Target, a DUF2283 domain-containing protein: MKFEYDKTVDAGYIYVADDIAEGEAVKTIQLNDNIILDFDKNGKLLGIEILDASKVLNKNVLLQSE

Starting binder, an antibody Fv: VH: QVQLVQSGAEVKKPGSSVKVSCRASGGTFSNLVISWVRQAPGQGLEWMGGIYVSNGITHYAQKFQGRVTITADASTSTAYMELSSLRSEDTAVYYCARRPETKIPLLRSHYNLFYYWGQGTLVTVSS VL: AIRMTQSPSSVSASVGDRVTITCRASQSIYSFLAWYQQKPGKAPKLLIYSASRLVSGVPSRFSGSGSGTDFTLTISSLQPEDFATYYCQQYLSYVVTFGPGTKVDIK

A model of the two together, with the target as the first chain:
């Protein structure tokens, strides 16, 4: 799985699927204040959005993904 | 700095078309998602549609489907909104708006969050 | 499309007052709700996203709460620069809808 971090908005994305197109996620579930799950039309998990990533992820994870 | 600069005010007759431009600066144009929002005098905000510049995919509010066309020109870093078959109730200020710069365009929490707005373009439709 | 309503449509208030504005969605939008402030002749300004998260630079007297269908914007102590119209917006769907607005006027 790949993780990307954008420090300008303090948000990260965990790619569960390899190739995710904009608009492919048709169902979104917010698990808690920081974690959002994206699913495709077939109910498969595409990726995980992490809000306020610096507050909930280890600093080593954020630095490695920069 | 992020800036969205729109074309000037227009006066149009019923039945004609208008095309409003929105020139974006700051960041990478191909990564932008540009939306158009209008506001009639004394009325609320109304989303018309938007374009994913990266792949050219557009989405329109059902109310405007068939009358609105949104395009982008990467060579000039400019998005356009064209509204046809104008009526007097189309008199409004038309805004372009966009999300913040992100290296991760899949962040759904920012897809249609309008951090940046153009100055607005008044379109008056009158006989 | 997901319909958004706001209450009240307008409120008259004095500087220092606590002002509460509500927004209701026609279906659950989880926390995909934003609040905007708009002053006459100006473009809207984003205040709050994800129902409760303040945009950088927005004063702490603004707060948002709620999830699902019912949301609240609160101004804890109204300031002169806060007299404006406030809009909620859902962004769960790729099709955006705004609430009708709540005008906050000086008493």
């Amino acid at each position: 799985m790949k993780f990307e971090y954008d420090k300008t908005v303090d948000a990260g994305y965990i790619y569960v699927a390899d190739d995710i197109a904009e608009g492919e996620a048709v169902k979104t579930i917010q698990l808690n204040d920081n974690i959002i799950l994206d699913f495709d039309k077939n109910g498969k998990l595409l990726g995980i959005e992490i809000l306020d990533a610096s507050k909930v992820l280890n600093k080593n994870v954020l630095l490695q993904s920069e | 700095q992020v800036q969205l600069v729109q074309s000037g005010a227009e006066v149009k007759k019923p039945g004609s078309s208008v095309k409003v431009s929105c020139r974006a600066s700051g960041g990478t144009f191909s990564n932008l998602v540009i939306s158009w929002v209008r506001q009639a005098p004394g009325q609320g905000l109304e989303w018309m549609g938007g374009i994913y510049v990266s792949n050219g995919i557009t989405h329109y509010a059902q109310k405007f489907q068939g009358r609105v066309t949104i395009t982008a020109d990467a060579s000039t870093s400019t998005a356009y909104m064209e509204l046809s078959s104008l009526r007097s109730e189309d008199t409004a200020v038309y805004y372009c708006a966009r999300r913040p710069e992100t290296k991760i365009p899949l962040l759904r929490s920012h897809y249609n969050l309008f951090y940046y707005w153009g100055q607005g373009t008044l379109v008056t439709v009158s006989s | 499309a997901i319909r958004m309503t706001q209450s009240p449509s307008s409120v008259s208030a004095s500087v220092g007052d606590r002002v509460t504005i509500t927004c209701r969605a026609s279906q659950s939008i989880y926390s995909f709700l934003a609040w905007y402030q708009q002053k006459p002749g100006k473009a809207p300004k984003l205040l709050i996203y994800s129902a409760s998260r303040l945009v950088s630079g927005v004063p702490s007297r603004f707060s948002g709460s709620g999830s699902g269908t019912d949301f609240t914007l609160t101004i804890s102590s109204l300031q002169p620069e806060d007299f404006a119209t406030y809009y909620c917006q859902q962004y769960l769907s790729y099709v955006v809808t705004f609430g009708p607005g709540t005008k906050v006027d000086i008493k």

Binder residues carry H: (heavy chain) or L: (light chain), and target residues have no prefix. Numbering is sequential along each chain and follows no antibody scheme. All structures and outcomes are model predictions, so experiments might show something different.

The site was a set of strands and loops mixing acidic and nonpolar side chains. In the starting design, CDR-H3 lay across Asp6, Tyr13, Tyr15, Asp38 and Glu49. H:Tyr52, H:Ser54 and H:Arg99 gathered around the loop residue Glu22, while the light chain met Thr28, Gln30, Ile36 and Asp52.

## Trial 1

On a quick pass, H:Y52E, H:L107I and L:S31T together seemed neutral for predicted binding. In CDR-H2, H:Glu52 replaced a ring resting on Glu22 with a like charge, and the H:Arg99 salt bridge to Glu22 disappeared. H:Ile107 only grazed Ala11, Tyr13 and Glu49, where leucine had packed. In CDR-L1, L:Thr31 gained hydrogen bonds to Gln30, possibly offsetting these losses. The starting design remained the running best.

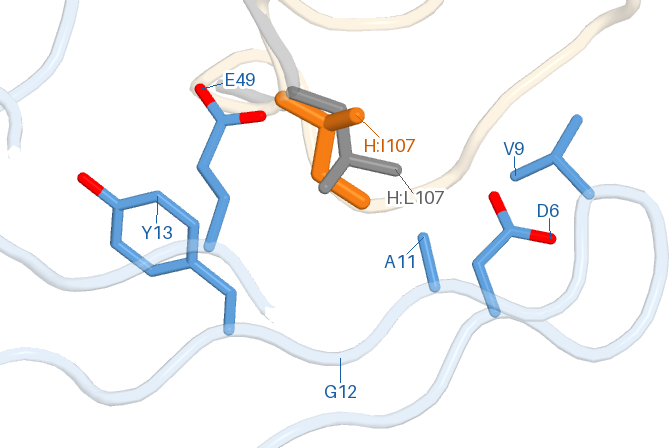
H:L107I near Ala11, Tyr13 and Glu49, with the old side chain gray, the new one orange and target residues blue. Here and below, any dashes link polar atoms that lie close in one sampled model; the text goes by what most predictions agree on, which may be fewer bonds.

## Trial 2

On this prediction, H:L106Q would make binding stronger. The CDR-H3 leucine had lain against Tyr13, Tyr15, Ile20 and Glu22. Glutamine gave up Glu22 but kept the other packing, adding hydrogen bonds to Tyr15 and the Ile20 backbone. Its amide probably satisfied polar groups that leucine could only cover. The mutation was carried forward.

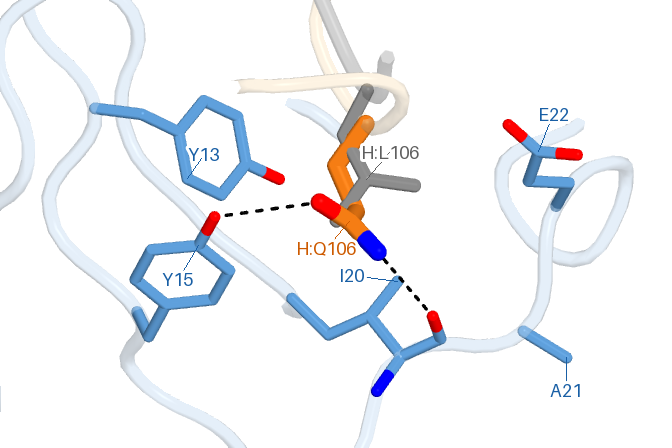
H:L106Q beside Tyr13, Tyr15 and Ile20.

## Trial 3

With H:P105I in place, the modelled binder appeared to match the running best. Isoleucine leaned on Glu22 as proline had, suggesting that CDR-H3 did not need the rigid ring here. Elsewhere, L:Arg53 gained a hydrogen bond to the Asp33 backbone, while the H:Arg99 salt bridge and the H:Arg108 bond to Thr28 were lost. The mutation was not kept.

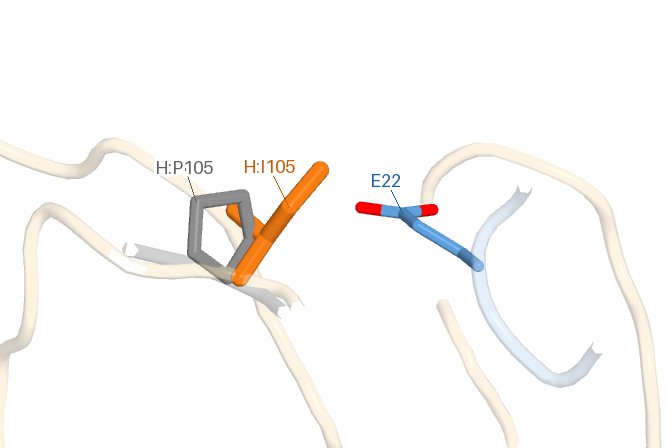
H:P105I next to Glu22.

## Trial 4

The binder bearing H:I104T, H:L107D and H:S109E was predicted to stick to the target far worse than the running best. H:Ile104 had covered Glu4, Tyr5, Asp6 and Tyr13, H:Leu107 had touched Ala11 and Glu49, and H:Ser109 had hydrogen-bonded to Glu49. The variant could not be placed reliably, leaving its contacts unknown. Lost nonpolar bulk and new carboxylates near Glu49 were both plausible causes.

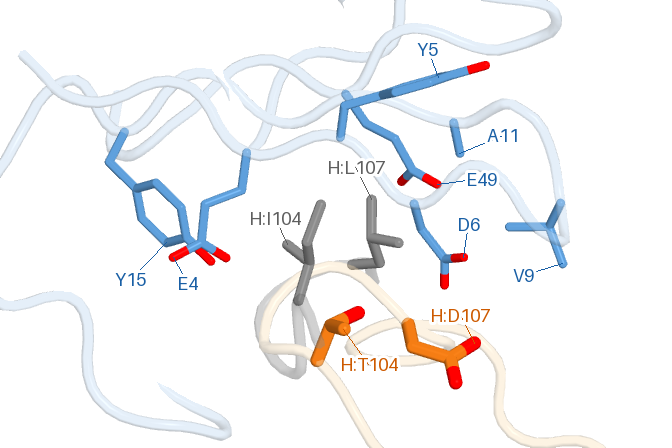
H:I104T and H:L107D with Glu4, Asp6, Ala11 and Glu49.

## Trial 5

Following H:Q106R, computed binding to the target was reduced. Arginine preserved the packing against Tyr13, Tyr15 and Ile20 and the hydrogen bond to the Ile20 backbone, but lost the bond to Tyr15. Leucine had lacked that bond too, which suggested that it contributed to glutamine's advantage over both.

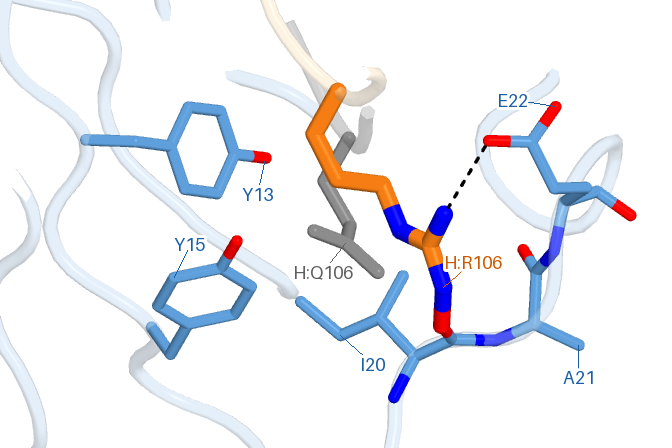
H:Q106R among Tyr13, Tyr15 and Ile20.

## Trial 6

At a glance, H:L107D, H:R108D and L:R53K seemed to hurt predicted binding badly. H:Leu107 had sat against Ala11 and Glu49, and H:Arg108 had reached Ala25, Thr28, Asp38 and Glu49. In CDR-L2, L:Arg53 had formed a salt bridge with Asp52. No dependable binding arrangement emerged. Lysine conserved the charge, so aspartates facing Asp38 and Glu49 were the likelier problem, although the trial did not separate them.

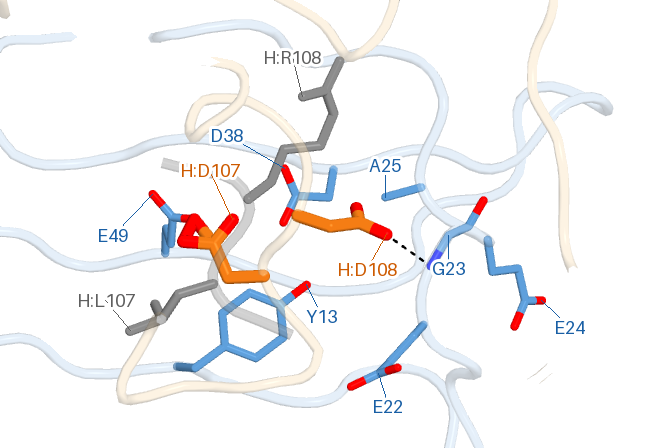
H:L107D and H:R108D with Tyr13, Ala25, Asp38 and Glu49.

## Trial 7

By this prediction, H:R99I, H:I104W and H:S109F would make binding much weaker. These CDR-H3 mutations removed the charge paired with Glu22, put a bulky indole where isoleucine had fitted between the Glu4–Asp6 stretch and Tyr13, and took away the hydroxyl facing Glu49. Lost polar pairing or crowding could have been responsible, but the variant's position was too uncertain to tell.

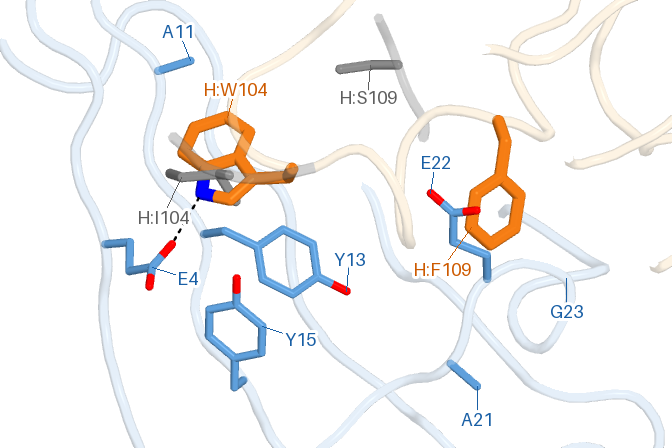
H:I104W and H:S109F with Glu4, Ala11, Tyr13 and Tyr15.

## Trial 8

With H:H110L in place, the binder appeared to outbind the running best in the model. Histidine and leucine at this CDR-H3 position both rested against Val9, on a target loop. An aliphatic side chain was probably the better partner for valine, since it buries no polar atoms. The gain came even though H:Arg108 lost its hydrogen bond to Thr28. H:L106Q and H:H110L both went forward.

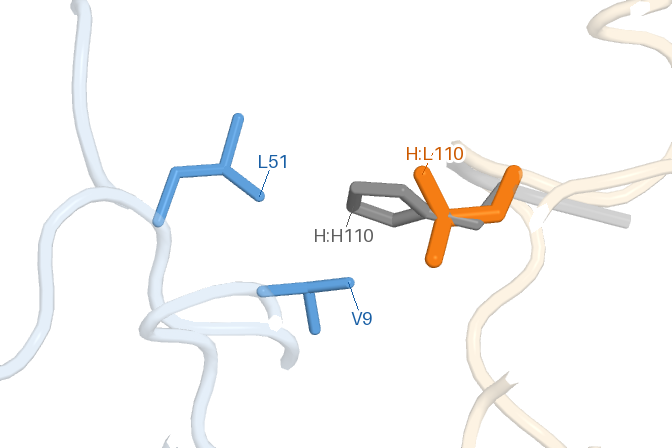
H:H110L beside Val9 and Leu51.

## Trial 9

The binder bearing H:S109G, H:L110N and L:F32L was expected to hold the target far less well than the running best. Glycine lost serine's hydrogen bonds to Glu49, while H:Asn110 bonded to Glu49 instead of covering Val9. In CDR-L1, leucine hardly reached Thr28, Gln30 and Ile36, which the phenyl ring had spanned. The H:Arg99 salt bridge also went, and the damage could not be assigned to one mutation.

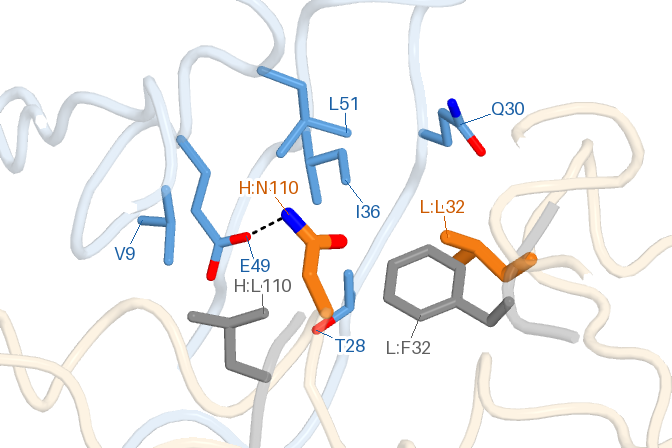
L:F32L and H:L110N with Val9, Thr28, Ile36 and Glu49.

## Trial 10

After H:R108Y, predicted binding fell. Tyrosine retained the contact with Asp38 and the main-chain hydrogen bond to Glu49, and added packing against Ala25 and a bond to the Ala21 backbone. However, H:Pro105 lost touch with Glu22, as did L:Tyr30 with Ile29. The new contacts may not have repaid the loss of positive charge in this acidic patch.

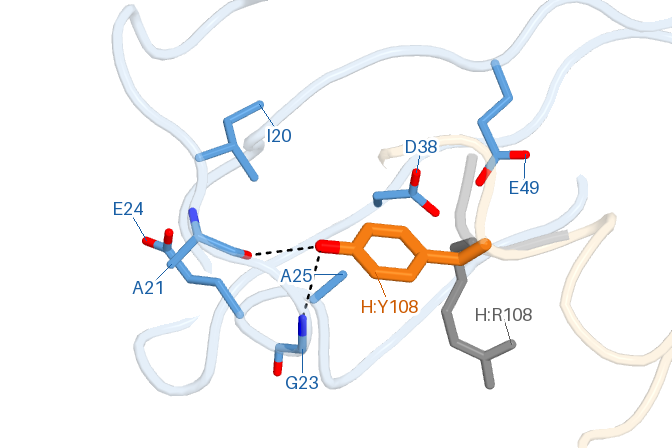
H:R108Y near Ala21, Ala25, Asp38 and Glu49.

## Trial 11

On a first reading, H:Y52F, H:I57K and H:P105I seemed to help predicted binding. H:Phe52 kept tyrosine's contacts with Glu22 and Gly23, and H:Ile105 kept proline's with Glu22. In CDR-H2, H:Lys57 hydrogen-bonded to the Gly23 backbone, whereas isoleucine had merely brushed Glu22. H:Arg108 also regained Thr28, and H:Tyr111 settled against Glu22.

The lysine was a plausible contributor, since H:P105I alone had been neutral in an earlier design, but it was not isolated. All three mutations were carried forward.

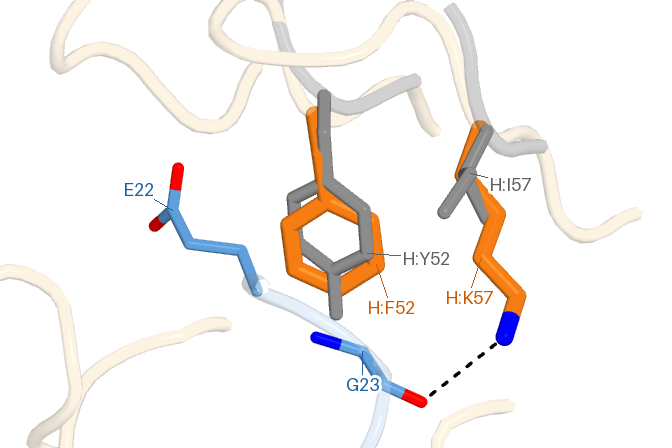
H:Y52F and H:I57K beside Glu22 and Gly23.

## Trial 12

As modelled, H:I34V, H:F52Y and L:Y94N would weaken binding. Neither H:Ile34 nor H:Val34, in CDR-H1, made lasting contact with the target, and the restored H:Tyr52 touched Glu22 but not Gly23. In CDR-L3, L:Tyr94 had covered Gly23 and Ala25 and hydrogen-bonded to the Ala25 backbone. The shorter asparagine did none of this. That loss probably contributed, as may the loss of H:Arg108 packing against Thr28 and Asp38.

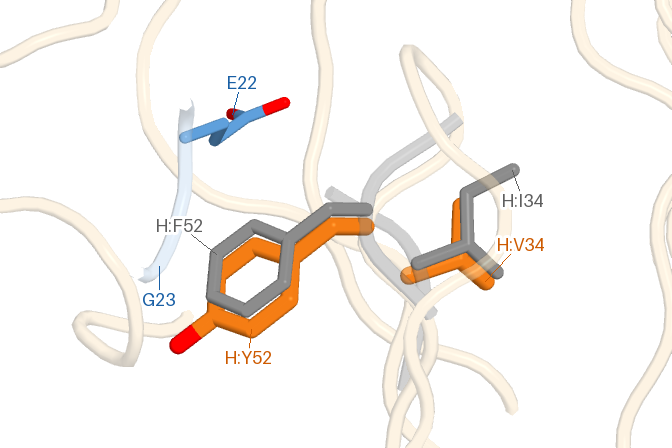
H:F52Y and H:I34V, shown with Glu22 and Gly23.

## Trial 13

With H:S54F, H:L110P and L:F32E in place, the binder was predicted to fall far short of the running best. The original residues had supplied a hydrogen bond to Glu22, cover for Val9, and packing against Thr28 and Ile36, respectively. The model found no trustworthy placement for the variant. Proline might have distorted CDR-H3, and glutamate would be costly to bury against Ile36.

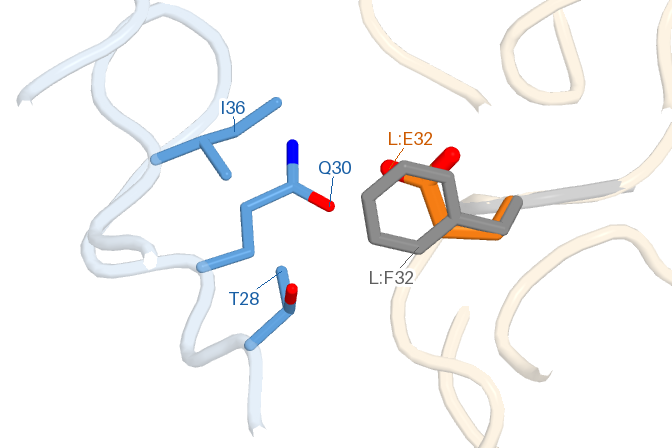
L:F32E, overlaid on the earlier design's pose, with Thr28, Gln30 and Ile36.

## Trial 14

The binder bearing only H:S54F was computed to stick to the target worse than the running best. Phenylalanine lay against Glu22 where serine had hydrogen-bonded to it, and H:Arg108 lost its packing with Asp38. A small hydroxyl donor probably suited the glutamate better. The drop was smaller than in trial 13, implying that the other mutations there had added to the harm.

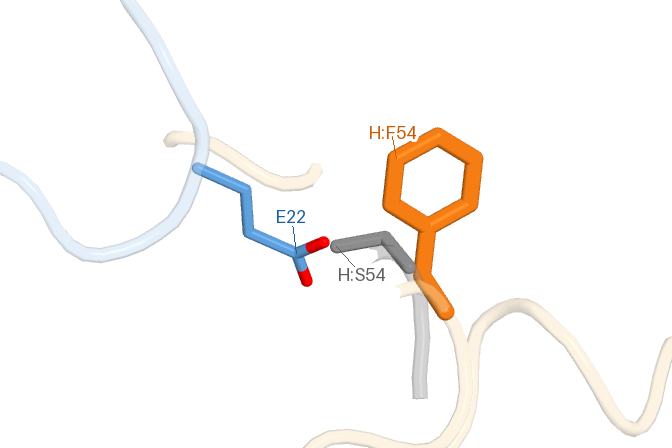
H:S54F next to Glu22.

## Trial 15

Following H:T102N, H:I104F and L:Y94E, modelled binding was sharply reduced. H:Asn102 exchanged the hydrogen bond to Asp6 for contact with Val9. H:Phe104 kept isoleucine's partners and extended onto Ala11 and Gly12, while L:Glu94 left Gly23 and Ala25 for Val26. Nearby, H:Leu107 lost Ala11, H:Leu110 lost Val9 and H:Gln106 lost its bond to Ile20. The larger ring may have displaced its neighbours, though any of the mutations could have contributed.

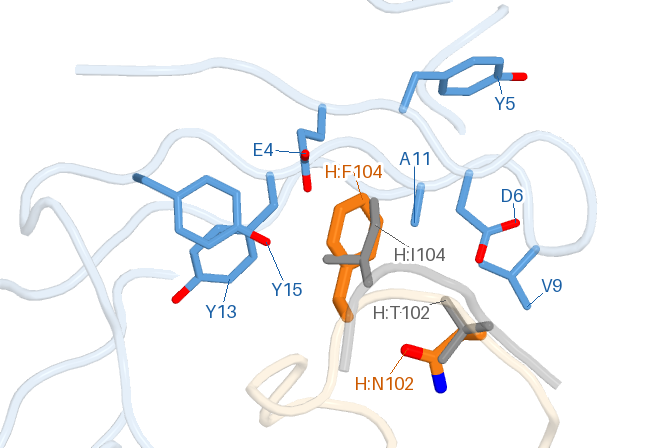
H:I104F and H:T102N with Asp6, Val9, Ala11 and Tyr13.

## Trial 16

On a quick pass, H:T102S seemed to hurt predicted binding severely. Serine still hydrogen-bonded to Asp6, so the local contacts did not explain the drop. Farther along CDR-H3, H:Gln106 lost its bond to Tyr15 and H:Tyr111 came away from Glu22. Threonine's methyl group may have helped hold the loop in shape.

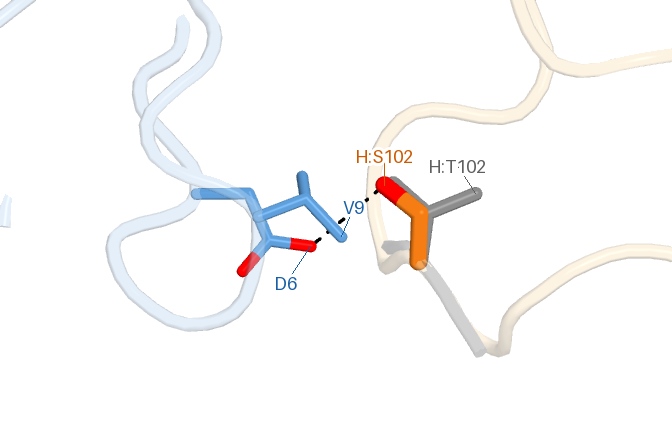
H:T102S beside Asp6 and Val9.

## Trial 17

On this prediction, H:S54A, H:L107V and L:Y30F would make binding far weaker. Alanine lacked the hydroxyl that had bonded to Glu22. Valine, shorter than leucine, lost Ala11 and Tyr13 and only skimmed Glu49. L:Phe30 preserved tyrosine's packing against Ile29 and Gln30, making the heavy-chain mutations the likelier causes. H:Phe52, H:Arg108 and H:Tyr111 also lost some packing.

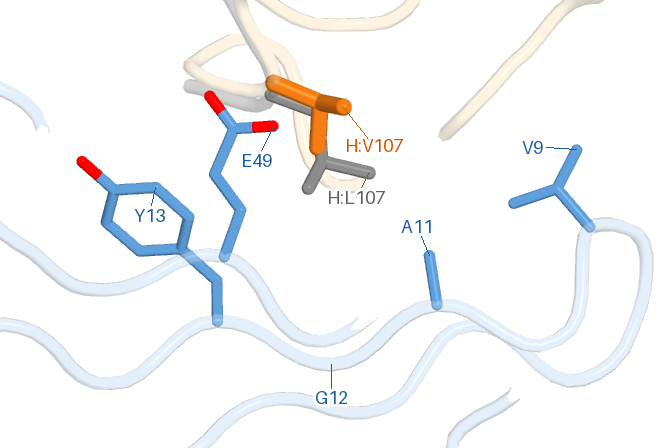
H:L107V near Ala11, Tyr13 and Glu49.

## Trial 18

With H:K57R in place, the binder appeared to equal the running best in predicted binding. Arginine kept the hydrogen bond to the Gly23 backbone and added packing against that residue, without evident benefit. Either long, positively charged donor seemed adequate, and lysine was retained.

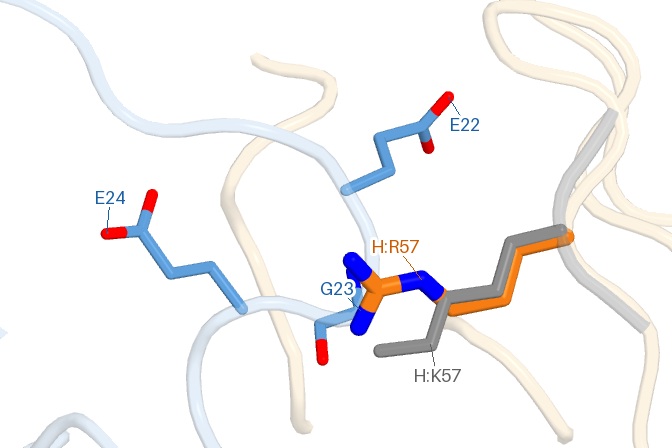
H:K57R beside Glu22, Gly23 and Glu24.

## The overall best design

The design from trial 11 was the overall best: VH: QVQLVQSGAEVKKPGSSVKVSCRASGGTFSNLVISWVRQAPGQGLEWMGGIFVSNGKTHYAQKFQGRVTITADASTSTAYMELSSLRSEDTAVYYCARRPETKIIQLRSLYNLFYYWGQGTLVTVSS VL: AIRMTQSPSSVSASVGDRVTITCRASQSIYSFLAWYQQKPGKAPKLLIYSASRLVSGVPSRFSGSGSGTDFTLTISSLQPEDFATYYCQQYLSYVVTFGPGTKVDIK

It carried H:Y52F, H:I57K, H:P105I, H:L106Q and H:H110L. It was predicted to bind far better than the starting design, with moderate confidence in the modelled interface.

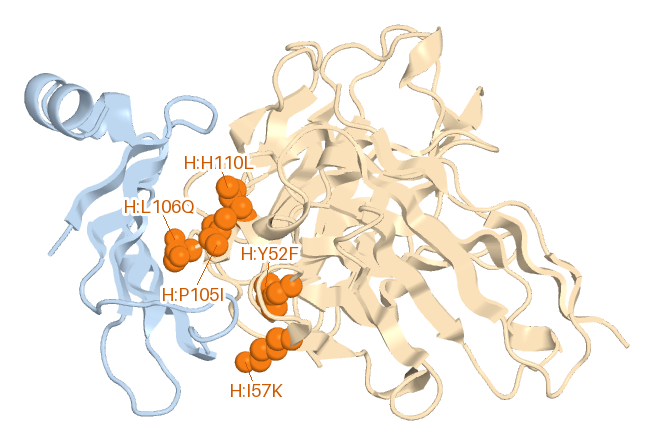
The whole final complex, with the target pale blue, the binder pale orange and side chains that differ from the start as orange spheres.

The predictions favored a CDR-H3 that combined aliphatic packing with well-placed polar groups. Single mutations supported H:Thr102 at Asp6, H:Gln106 at Tyr15 and Ile20, H:Arg108 near Asp38, and H:Leu110 on Val9. Combined mutations pointed, less directly, to H:Ile104 and H:Leu107 on the strands around Tyr13 and the small hydroxyl of H:Ser109 at Glu49.

Around Glu22 and Gly23, the favored design offered hydrogen-bond donors and positive charge through H:Ser54, H:Arg99 and H:Lys57, for which arginine served about as well. The aromatic L:Phe32 and L:Tyr94 appeared useful over Thr28 and Ile36 and over Gly23 and Ala25, respectively, though neither was changed alone.

The predictions argued against adding carboxylates near Asp38 and Glu49, removing hydroxyls that served the target's glutamates, or resizing H:Ile104 and H:Leu107. They favored preserving the fit of the whole CDR-H3 loop over gaining extra contacts at any one residue.